# Designing a nanobody against a bacterial ribonuclease

The target is the RNase III domain of ribonuclease 3 from Caulobacter vibrioides.

Target sequence: VGDLERRIGHRFEDRELLERALTHASVGDGAKKVRDNEVLEFIGDRVLGLLAAEALAQRFPKAKEGELAPRLNALVSRETCARVARKAELGPALRLSASSSKIGGRETDSILAGATEALMAALYQDGG

Starting nanobody, numbered sequentially along the chain: EVQLVESGGGLVQAGGSLRLSCVASGITLRGRPSAWYRQPPGNERDWVATIIIIFTDYADSVKGRFTVSRDNAKNTLYLQMNSLEPEDTATYYCWDNRNQIWGQGTLVTVSS

Structure prediction before any mutation:
């Protein structure tokens, strides 16, 4: 986790928020009550969209929505989010159920992309 | 006083590496998009890389060779440049979108 914070350039003040962002819903498959990252993923999707749109509008100040929208879609795509997760080495840092881990959940695009969005929300909320 | 100060430029042989820094004062970089641009001699300023918290995006010409990162505690944006080519010769600028300001730039010269 400390290595992750160094890679992303932010040290969490709310450490429980970071742990929650890294906790996949599968951890609760055994009927245990856990705070997983699903709500953070929901929030993070919107945070990413807003910040990405801001960055694209600045990079292309004369572009109209028709030119910006495809660029935004590519930038925030599931594939891009999974790539970001792999570069940050989120897979090893994720908390998954044993069964999810056995079937390759740490390398699954959808799980990694969701973790990226959840981490975005956590960073945004922690003032990062 | 709002300032962005780039450093780390210099003369390097092709194939070499440099790490640029952009220290922000009077503003905070965290939580907002930050970017690197470069201006080759006699040319317009070109986009190089953007970082959005943990998201990074790169111009095709530098993809795989350059890495942008940020250290929130130091309020510093970085650009790690590897496998430098003569075409990478330029003055490199950091950009802060919220305040609409540029740094003063740091010159990178890549000799063949």
């Amino acid at each position: 986790v400390g290595d992750l914070e160094r890679r992303i350039g932010h040290r969490f003040e709310d450490r429980e928020l970071l742990e929650r962002a890294l906790t996949h819903a599968s951890v609760g498959d055994g009927a245990k009550k856990v705070r997983d990252n699903e709500v953070l993923e929901f929030i993070g999707d919107r945070v990413l969209g807003l910040l990405a749109a801001e960055a694209l509008a600045q990079r292309f100040p004369k572009a109209k929505e028709g030119e910006l929208a495809p660029r935004l879609n590519a930038l925030v795509s599931r594939e891009t989010c999974a790539r970001v997760a792999r570069k940050a080495e989120l897979g090893p840092a994720l908390r998954l159920s044993a069964s999810s881990s056995k079937i390759g959940g740490r390398e699954t695009d959808s799980i990694l992309a969701g973790a990226t969005e959840a981490l975005m929300a956590a960073l945004y909320q922690d003032g990062g | 006083e709002v300032q962005l100060v780039e450093s780390g430029g210099g003369l390097v042989q092709a194939g070499g590496s440099l790490r640029l820094s952009c220290v922000a004062s009077g503003i905070t970089l965290r939580g907002r998009p930050s970017a690197w641009y470069r201006q080759p001699p006699g040319n317009e300023r070109d986009w190089v890389a953007t970082i959005i918290i943990i998201f990074t995006d790169y111009a095709d010409s530098v993809k795989g060779r350059f890495t942008v990162s940020r250290d929130n505690a130091k309020n510093t944006l970085y650009l790690q440049m590897n496998s430098l080519e003569p075409e990478d010769t330029a003055t490199y600028y950091c950009w802060d979108n919220r305040n609409q300001i540029w740094g003063q730039g740091t010159l990178v010269t890549v000799s063949s």

All structures and binding changes here are computed, not measured, and each outcome reflects how a structure prediction model scores the variant's interface.

## Round 1: R30Q + I54W

The binder's Arg30, in CDR1, lies against target Gly127 and Gly128 and hydrogen-bonds to the Gly127 backbone. Its Ile54, in CDR2, nestles among target Ile8, Val84, Leu119 and Met120. What do glutamine and tryptophan do here?

Result: Predicted affinity decreases. Gln30 hydrogen-bonds to target His10 and the Leu123 backbone, while Trp54 keeps isoleucine's partners and adds Thr116. These contacts do not explain the decline.

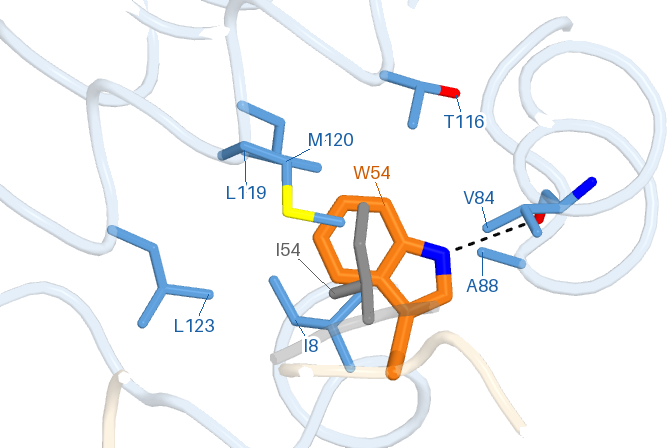
I54W near target Ile8, Val84, Leu119 and Met120, with the old side chain gray, the new one orange and the target blue. The close-ups each come from a single predicted structure, whose polar contacts are dashed; a bond that most other predictions lack is treated as absent in the text.

## Round 2: F55G + Y58F + W95F

The binder's Phe55, in CDR2, touches target Leu48, Thr80, Cys81, Val84, Thr116 and Met120. Binder Tyr58 has no steady partner, and Trp95, in CDR3, rests on target Gln58. How does this trio fare?

Result: The variant is expected to be a far weaker binder, and the model cannot place it reliably. Glycine removes a large nonpolar side chain and loosens the loop, a plausible but unisolated cause.

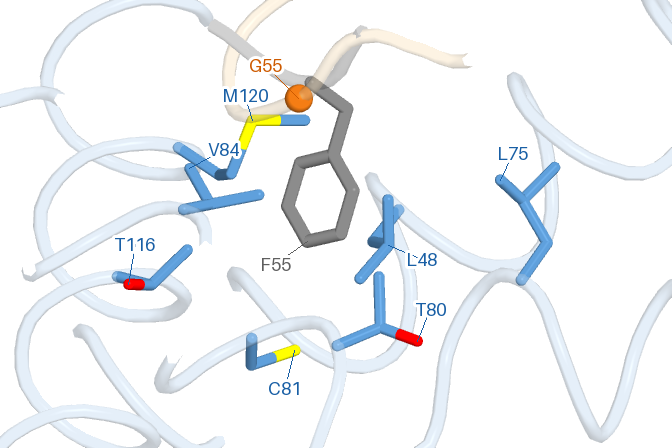
F55G laid onto the earlier design's pose, near target Leu48, Val84 and Met120.

## Round 3: I52S + T56I

In CDR2, Ile52 covers target Leu51, Ala52 and Ala55, while Thr56 grazes target Lys87. What happens when polar and nonpolar character trade places?

Result: The pair is predicted to impair binding severely, leaving no trustworthy pose. Serine probably covers this greasy helical surface poorly, though Ile56 may contribute.

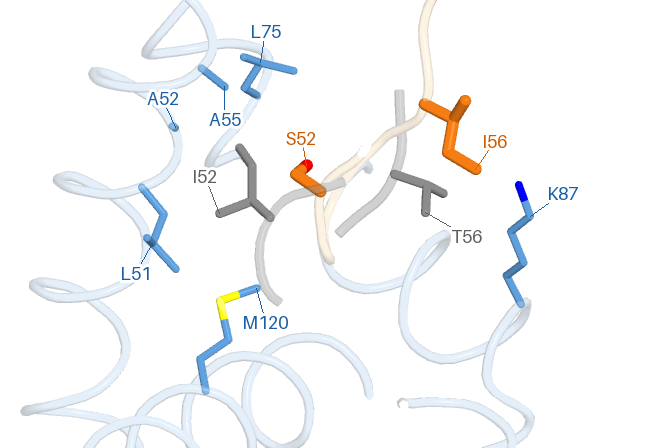
I52S + T56I with target Leu51, Ala52, Ala55 and Lys87.

## Round 4: I52A + D57E + W95R

The binder's Ile52 sits on the target's Leu51 patch, Asp57 against target Leu75, and Trp95 against target Gln58. How do alanine, glutamate and arginine compare?

Result: Predicted affinity drops sharply, and the docking is uncertain. Alanine may be too small to cover the patch, but losing the tryptophan could matter too.

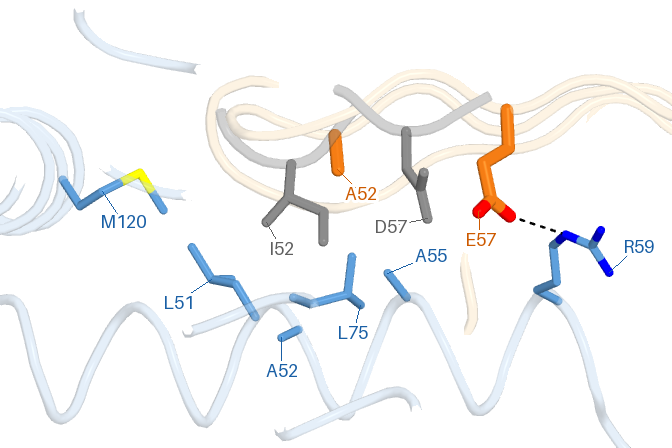
I52A + D57E with target Leu51, Ala55, Arg59 and Leu75.

## Round 5: I52L + I54V + F55I

The binder's Ile52, Ile54 and Phe55 span the nonpolar surface from target Leu51 to Val84. What follows when all three change but stay hydrophobic?

Result: The variant is inferior by the score. Leu52 trades target Ala55 for Leu75, Val54 loses Leu119, and Ile55 loses Cys81, Thr116 and Met120. Shape and reach apparently matter alongside hydrophobicity.

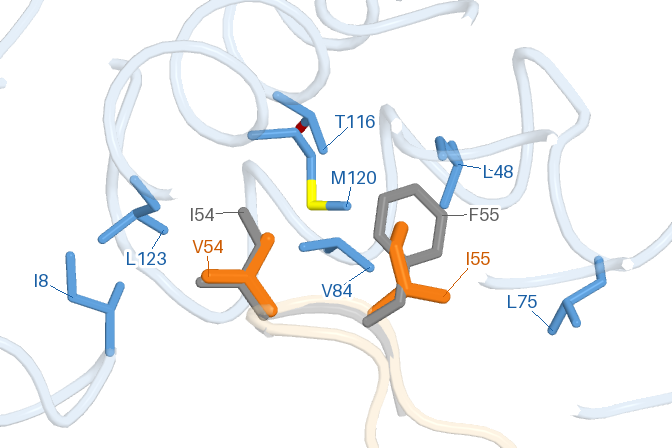
F55I + I54V with target Ile8, Leu48, Val84 and Met120.

## Round 6: I53L + D57E

In CDR2, Ile53 contacts target Leu51, Met120 and Leu123, and Asp57 meets target Leu75. What difference do an isomer and a longer acid make?

Result: Predicted affinity is essentially unchanged, so the start remains the running best. Both new residues keep the old partners, which may explain the tie, and binder Thr56 gains a hydrogen bond to target Lys87.

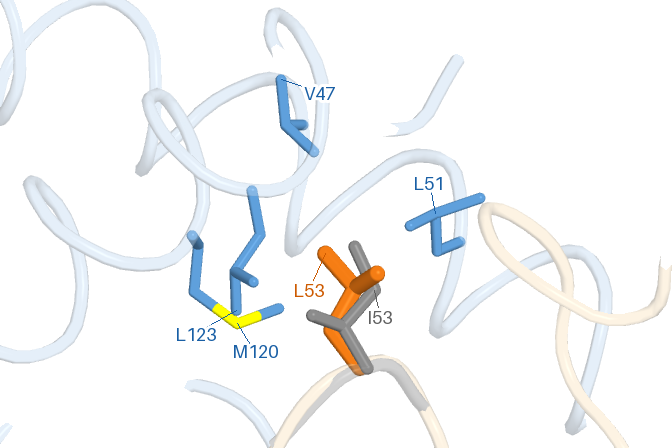
I53L with target Val47, Leu51, Met120 and Leu123.

## Round 7: L29R

The binder's Leu29, in CDR1, has no lasting contact with the target. What does a positive charge do there?

Result: L29R is predicted to improve binding and becomes the running best. Arg29 has no steady partner either. Binder Arg32 replaces Arg30 in hydrogen-bonding to the target's Gly127 backbone and gives up its salt bridge to target Glu54. The benefit may be indirect, through a shifted loop, but the contacts do not establish why.

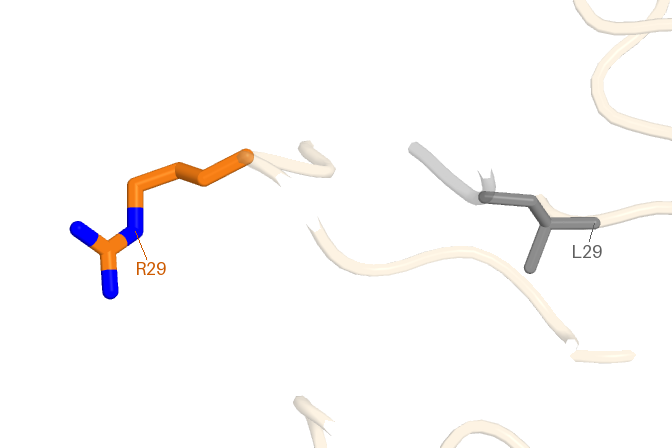
L29R, with the old binder laid onto the new pose and no target residue close enough to draw.

## Round 8: I52W + I53E

The binder's Ile52 covers target Leu51, Ala52 and Ala55, and Ile53 now touches Leu51, Met120, Leu123 and Tyr124. How do a large ring and an acid fare?

Result: The variant is far inferior by the score, with no dependable pose. Tryptophan may crowd the helix, and burying glutamate among nonpolar residues is generally costly.

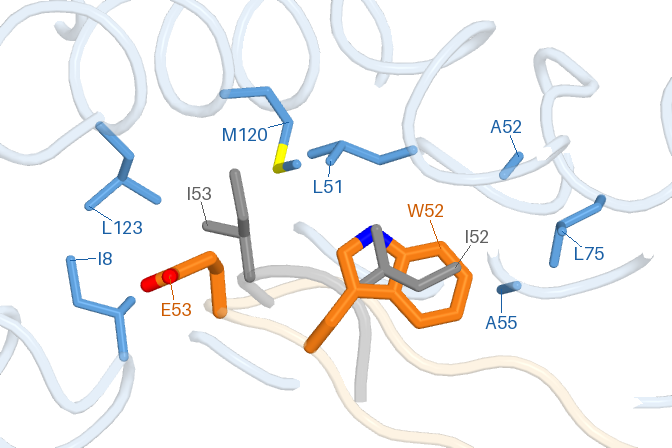
I52W + I53E with target Leu51, Ala55, Met120 and Leu123.

## Round 9: I52F + W95H

The binder's Ile52 lies on the target's Leu51 patch, and Trp95 on target Gln58. What comes of phenylalanine and histidine in their places?

Result: Predicted affinity falls. Phe52 adds target Leu48 and His95 retains Gln58, but binder Ile54 loses Leu119. The ring at 52 may displace its neighbors, or histidine may cover less surface.

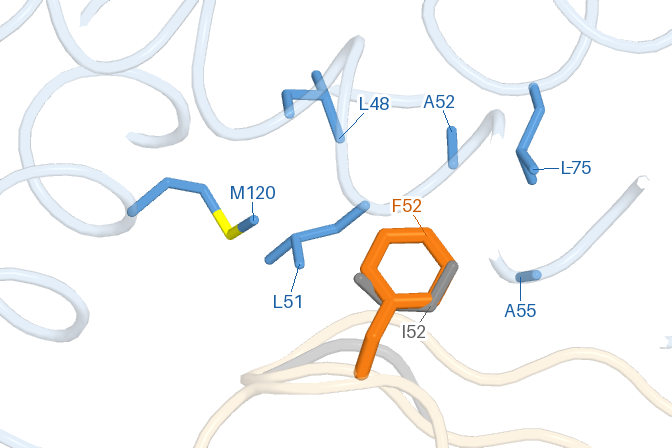
I52F with target Leu48, Leu51, Ala52 and Ala55.

## Round 10: I53T + T56S

The binder's Ile53 sits among target Leu51, Met120, Leu123 and Tyr124, and Thr56 hydrogen-bonds to target Lys87. What is the effect of smaller, hydroxyl-bearing side chains?

Result: This is expected to be a weaker binder. Thr53 keeps only Met120, Ser56 merely brushes Lys87, and binder Ile54 loses Met120. Thinner nonpolar packing is a likely cause, perhaps compounded by the lost hydrogen bond.

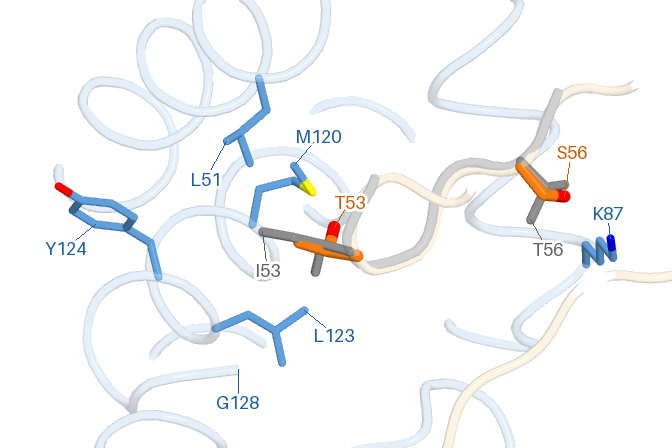
I53T + T56S with target Leu51, Lys87, Met120 and Leu123.

## Round 11: R32L

The binder's Arg32 hydrogen-bonds to the backbone of target Gly127. What changes with leucine, whose side chain cannot form that bond?

Result: The variant is about level by the score and is not kept. Leu32 finds no steady partner, while binder Pro33 picks up target Ala55. The hydrogen bond seems dispensable.

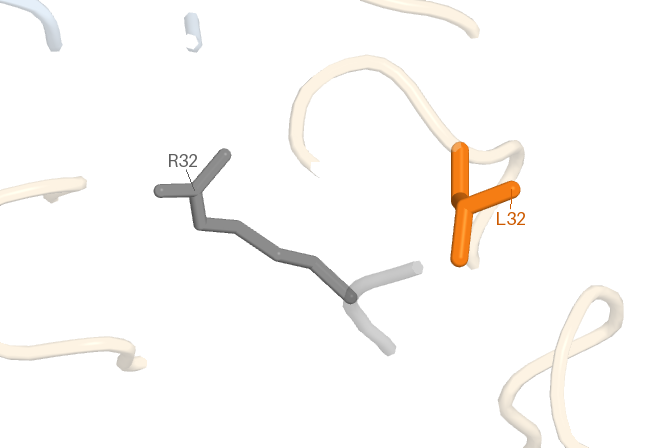
R32L, with the old binder laid onto the new pose and no target residue near enough to show.

## Round 12: R32L + F55L

The binder's Arg32 still bonds to target Gly127, and Phe55 fills the space around Leu48, Thr80, Cys81, Val84, Thr116 and Met120. How does leucine do at both?

Result: Predicted affinity increases, and both substitutions join the running best. Leu32 stays unengaged, while Leu55 gives up Cys81 and Thr116 and gains Leu75. Since R32L alone is neutral, F55L probably supplies the gain, at least alongside Leu32. Leucine may fit this hollow more comfortably than a rigid ring.

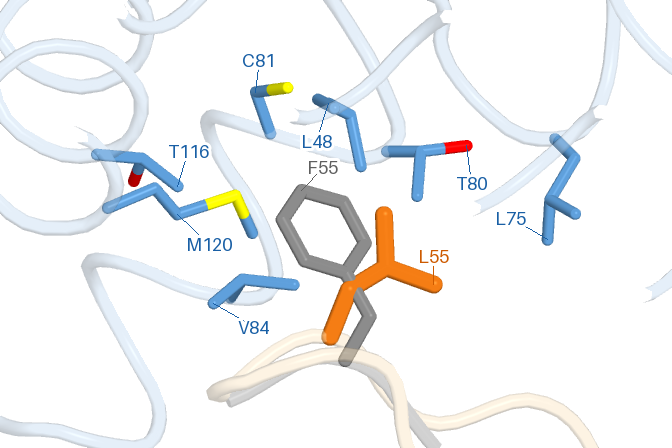
F55L with target Leu48, Leu75, Thr80, Val84 and Met120.

## Round 13: I54V + D57E + R98N

The binder's Ile54 touches target Ile8, Val84, Leu119 and Met120. Asp57 now pairs with target Arg59 beside Leu75, and Arg98, in CDR3, skims target Leu51. Where do these three substitutions lead?

Result: They are predicted to impair binding. Val54 loses Leu119, Glu57 moves its salt bridge to target Arg83, and Asn98 has no steady contact. Shorter reach at 54 or the switched salt bridge could be responsible.

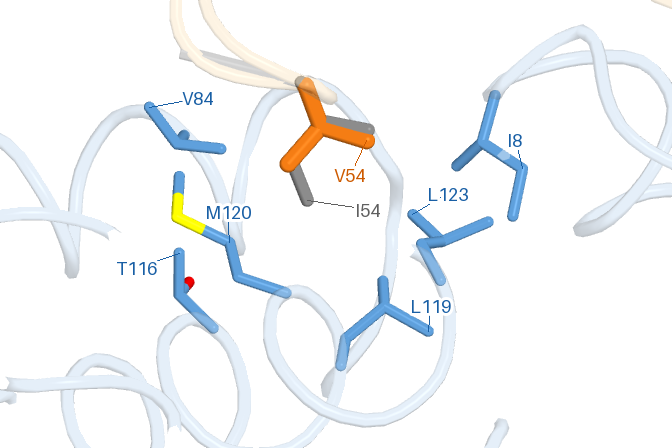
I54V with target Ile8, Val84, Leu119 and Met120.

## Round 14: I54F

The binder's Ile54 occupies the pocket formed by target Ile8, Val84, Leu119 and Met120. How does phenylalanine compare?

Result: Predicted affinity hardly moves, so isoleucine stays. Phe54 keeps those partners and adds Thr116, while binder Arg30 loses target Gly127. The pocket seems to accept extra bulk without rewarding it.

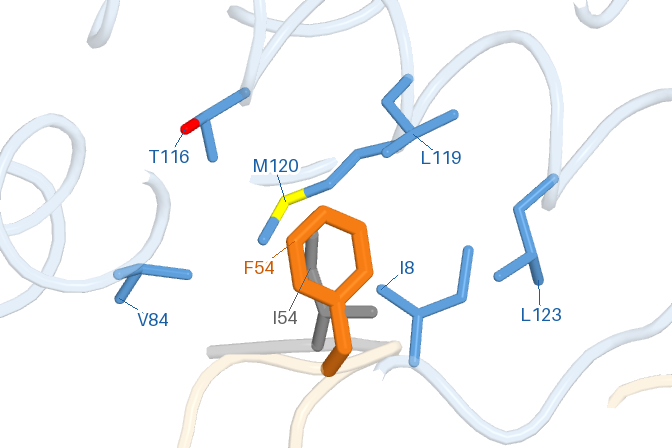
I54F with target Ile8, Val84, Thr116, Leu119 and Met120.

## Round 15: R30E + P33Y + L55F

The binder's Arg30 lies on target Gly127 and Gly128, Pro33 has no steady contact, and Leu55 touches Leu48, Leu75, Thr80, Val84 and Met120. What do a charge reversal and two aromatic rings bring?

Result: The variant is expected to be a much weaker binder. Glu30 keeps only Gly127, Tyr33 meets target Ala55 and Gln58, and Phe55 trades Leu75 and Met120 for Cys81 and Thr116. Binder Tyr37 loses its hydrogen bond to Gln58, possibly displaced by Tyr33. Undoing F55L may also hurt.

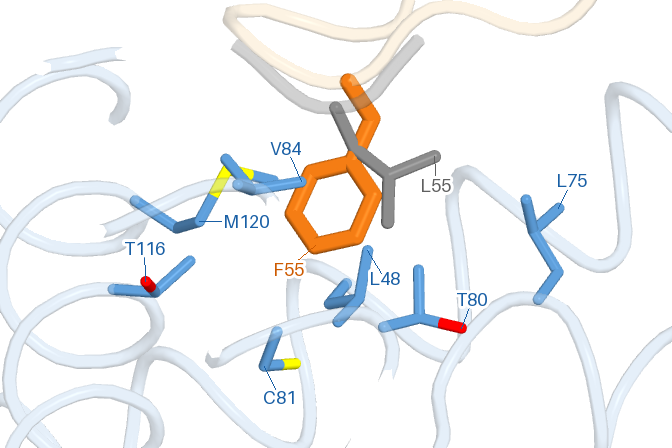
L55F with target Leu48, Thr80, Cys81, Val84 and Thr116.

## Round 16: P33L + I53L + Y58F

The binder's Pro33 lacks a steady partner, Ile53 contacts target Leu51, Met120 and Leu123, and binder Tyr58 grazes target Lys87. What do two leucines and a phenylalanine do?

Result: The variant is superior by the score and becomes the running best. Leu33 settles against target Leu51, Glu54 and Ala55, Leu53 keeps isoleucine's partners, and Phe58 makes no steady contact. Binder Leu32 reaches target Tyr124 and Asn97 hydrogen-bonds to Glu54, although Arg30 and Leu55 shed contacts. Leu33 plausibly helps by extending the nonpolar cover, but it is never tested alone.

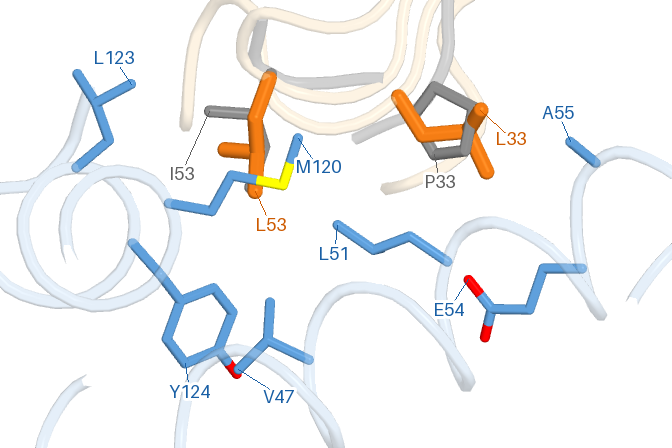
I53L + P33L with target Leu51, Glu54, Ala55, Met120 and Leu123.

## Round 17: R29L + L55N + D57H

The binder's Arg29 now hydrogen-bonds to the target's Tyr124 backbone, Leu55 touches Thr80 and Val84, and Asp57 pairs with Arg59 beside Leu75. How do leucine, asparagine and histidine fare?

Result: Predicted affinity decreases steeply. Leu29 loses the hydrogen bond, polar Asn55 keeps only Val84, and His57 retains Leu75 without the salt bridge. Each loss could contribute.

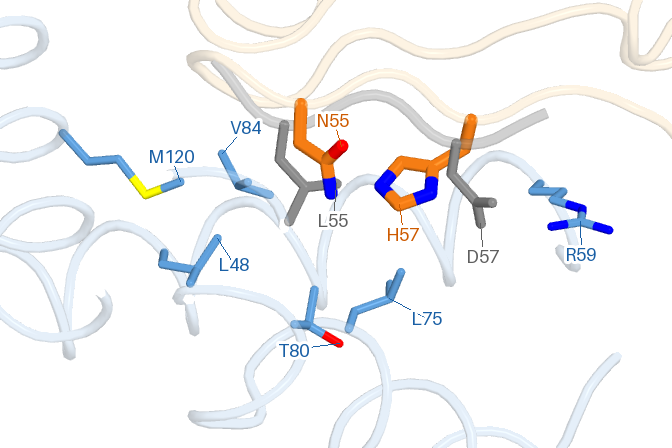
L55N + D57H with target Arg59, Leu75, Thr80 and Val84.

## The best design

The round 16 design is the best overall, carrying L29R + R32L + P33L + I53L + F55L + Y58F. It is expected to be a far stronger binder than the start, and its modelled interface is confident.

Final sequence: EVQLVESGGGLVQAGGSLRLSCVASGITRRGLLSAWYRQPPGNERDWVATIILILTDFADSVKGRFTVSRDNAKNTLYLQMNSLEPEDTATYYCWDNRNQIWGQGTLVTVSS

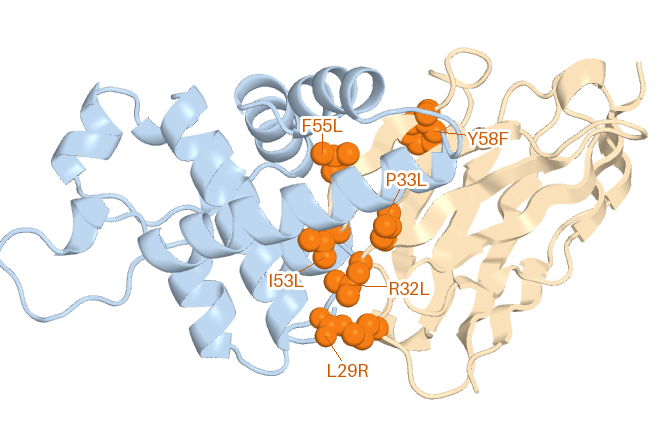
The final complex, with the target pale blue, the binder pale orange and side chains that differ from the start as orange spheres.

## What this target wants

The predictions favor a hydrophobic CDR2 spread across the target's helices. Binder Ile52 covers target Leu51 and Ala52, leucine or isoleucine at 53 meets Leu51, Met120 and Leu123, isoleucine or phenylalanine at 54 sits among Ile8, Val84 and Met120, and Leu55 lies on Thr80 and Val84. In CDR1, Leu33 extends this cover and arginine is preferred at 29.

Around that core, the favored design pairs binder Asp57 with target Arg59, Asn97 with Glu54, Tyr37 and Trp95 with Gln58, and Asn72 with Gly9 and His10.

The predictions argue against small, polar or charged residues at binder positions 52 to 55. Every variant that replaces Ile52 or Trp95 also scores lower, though these warnings all come from combined substitutions. Extra contacts alone do not ensure higher predicted affinity.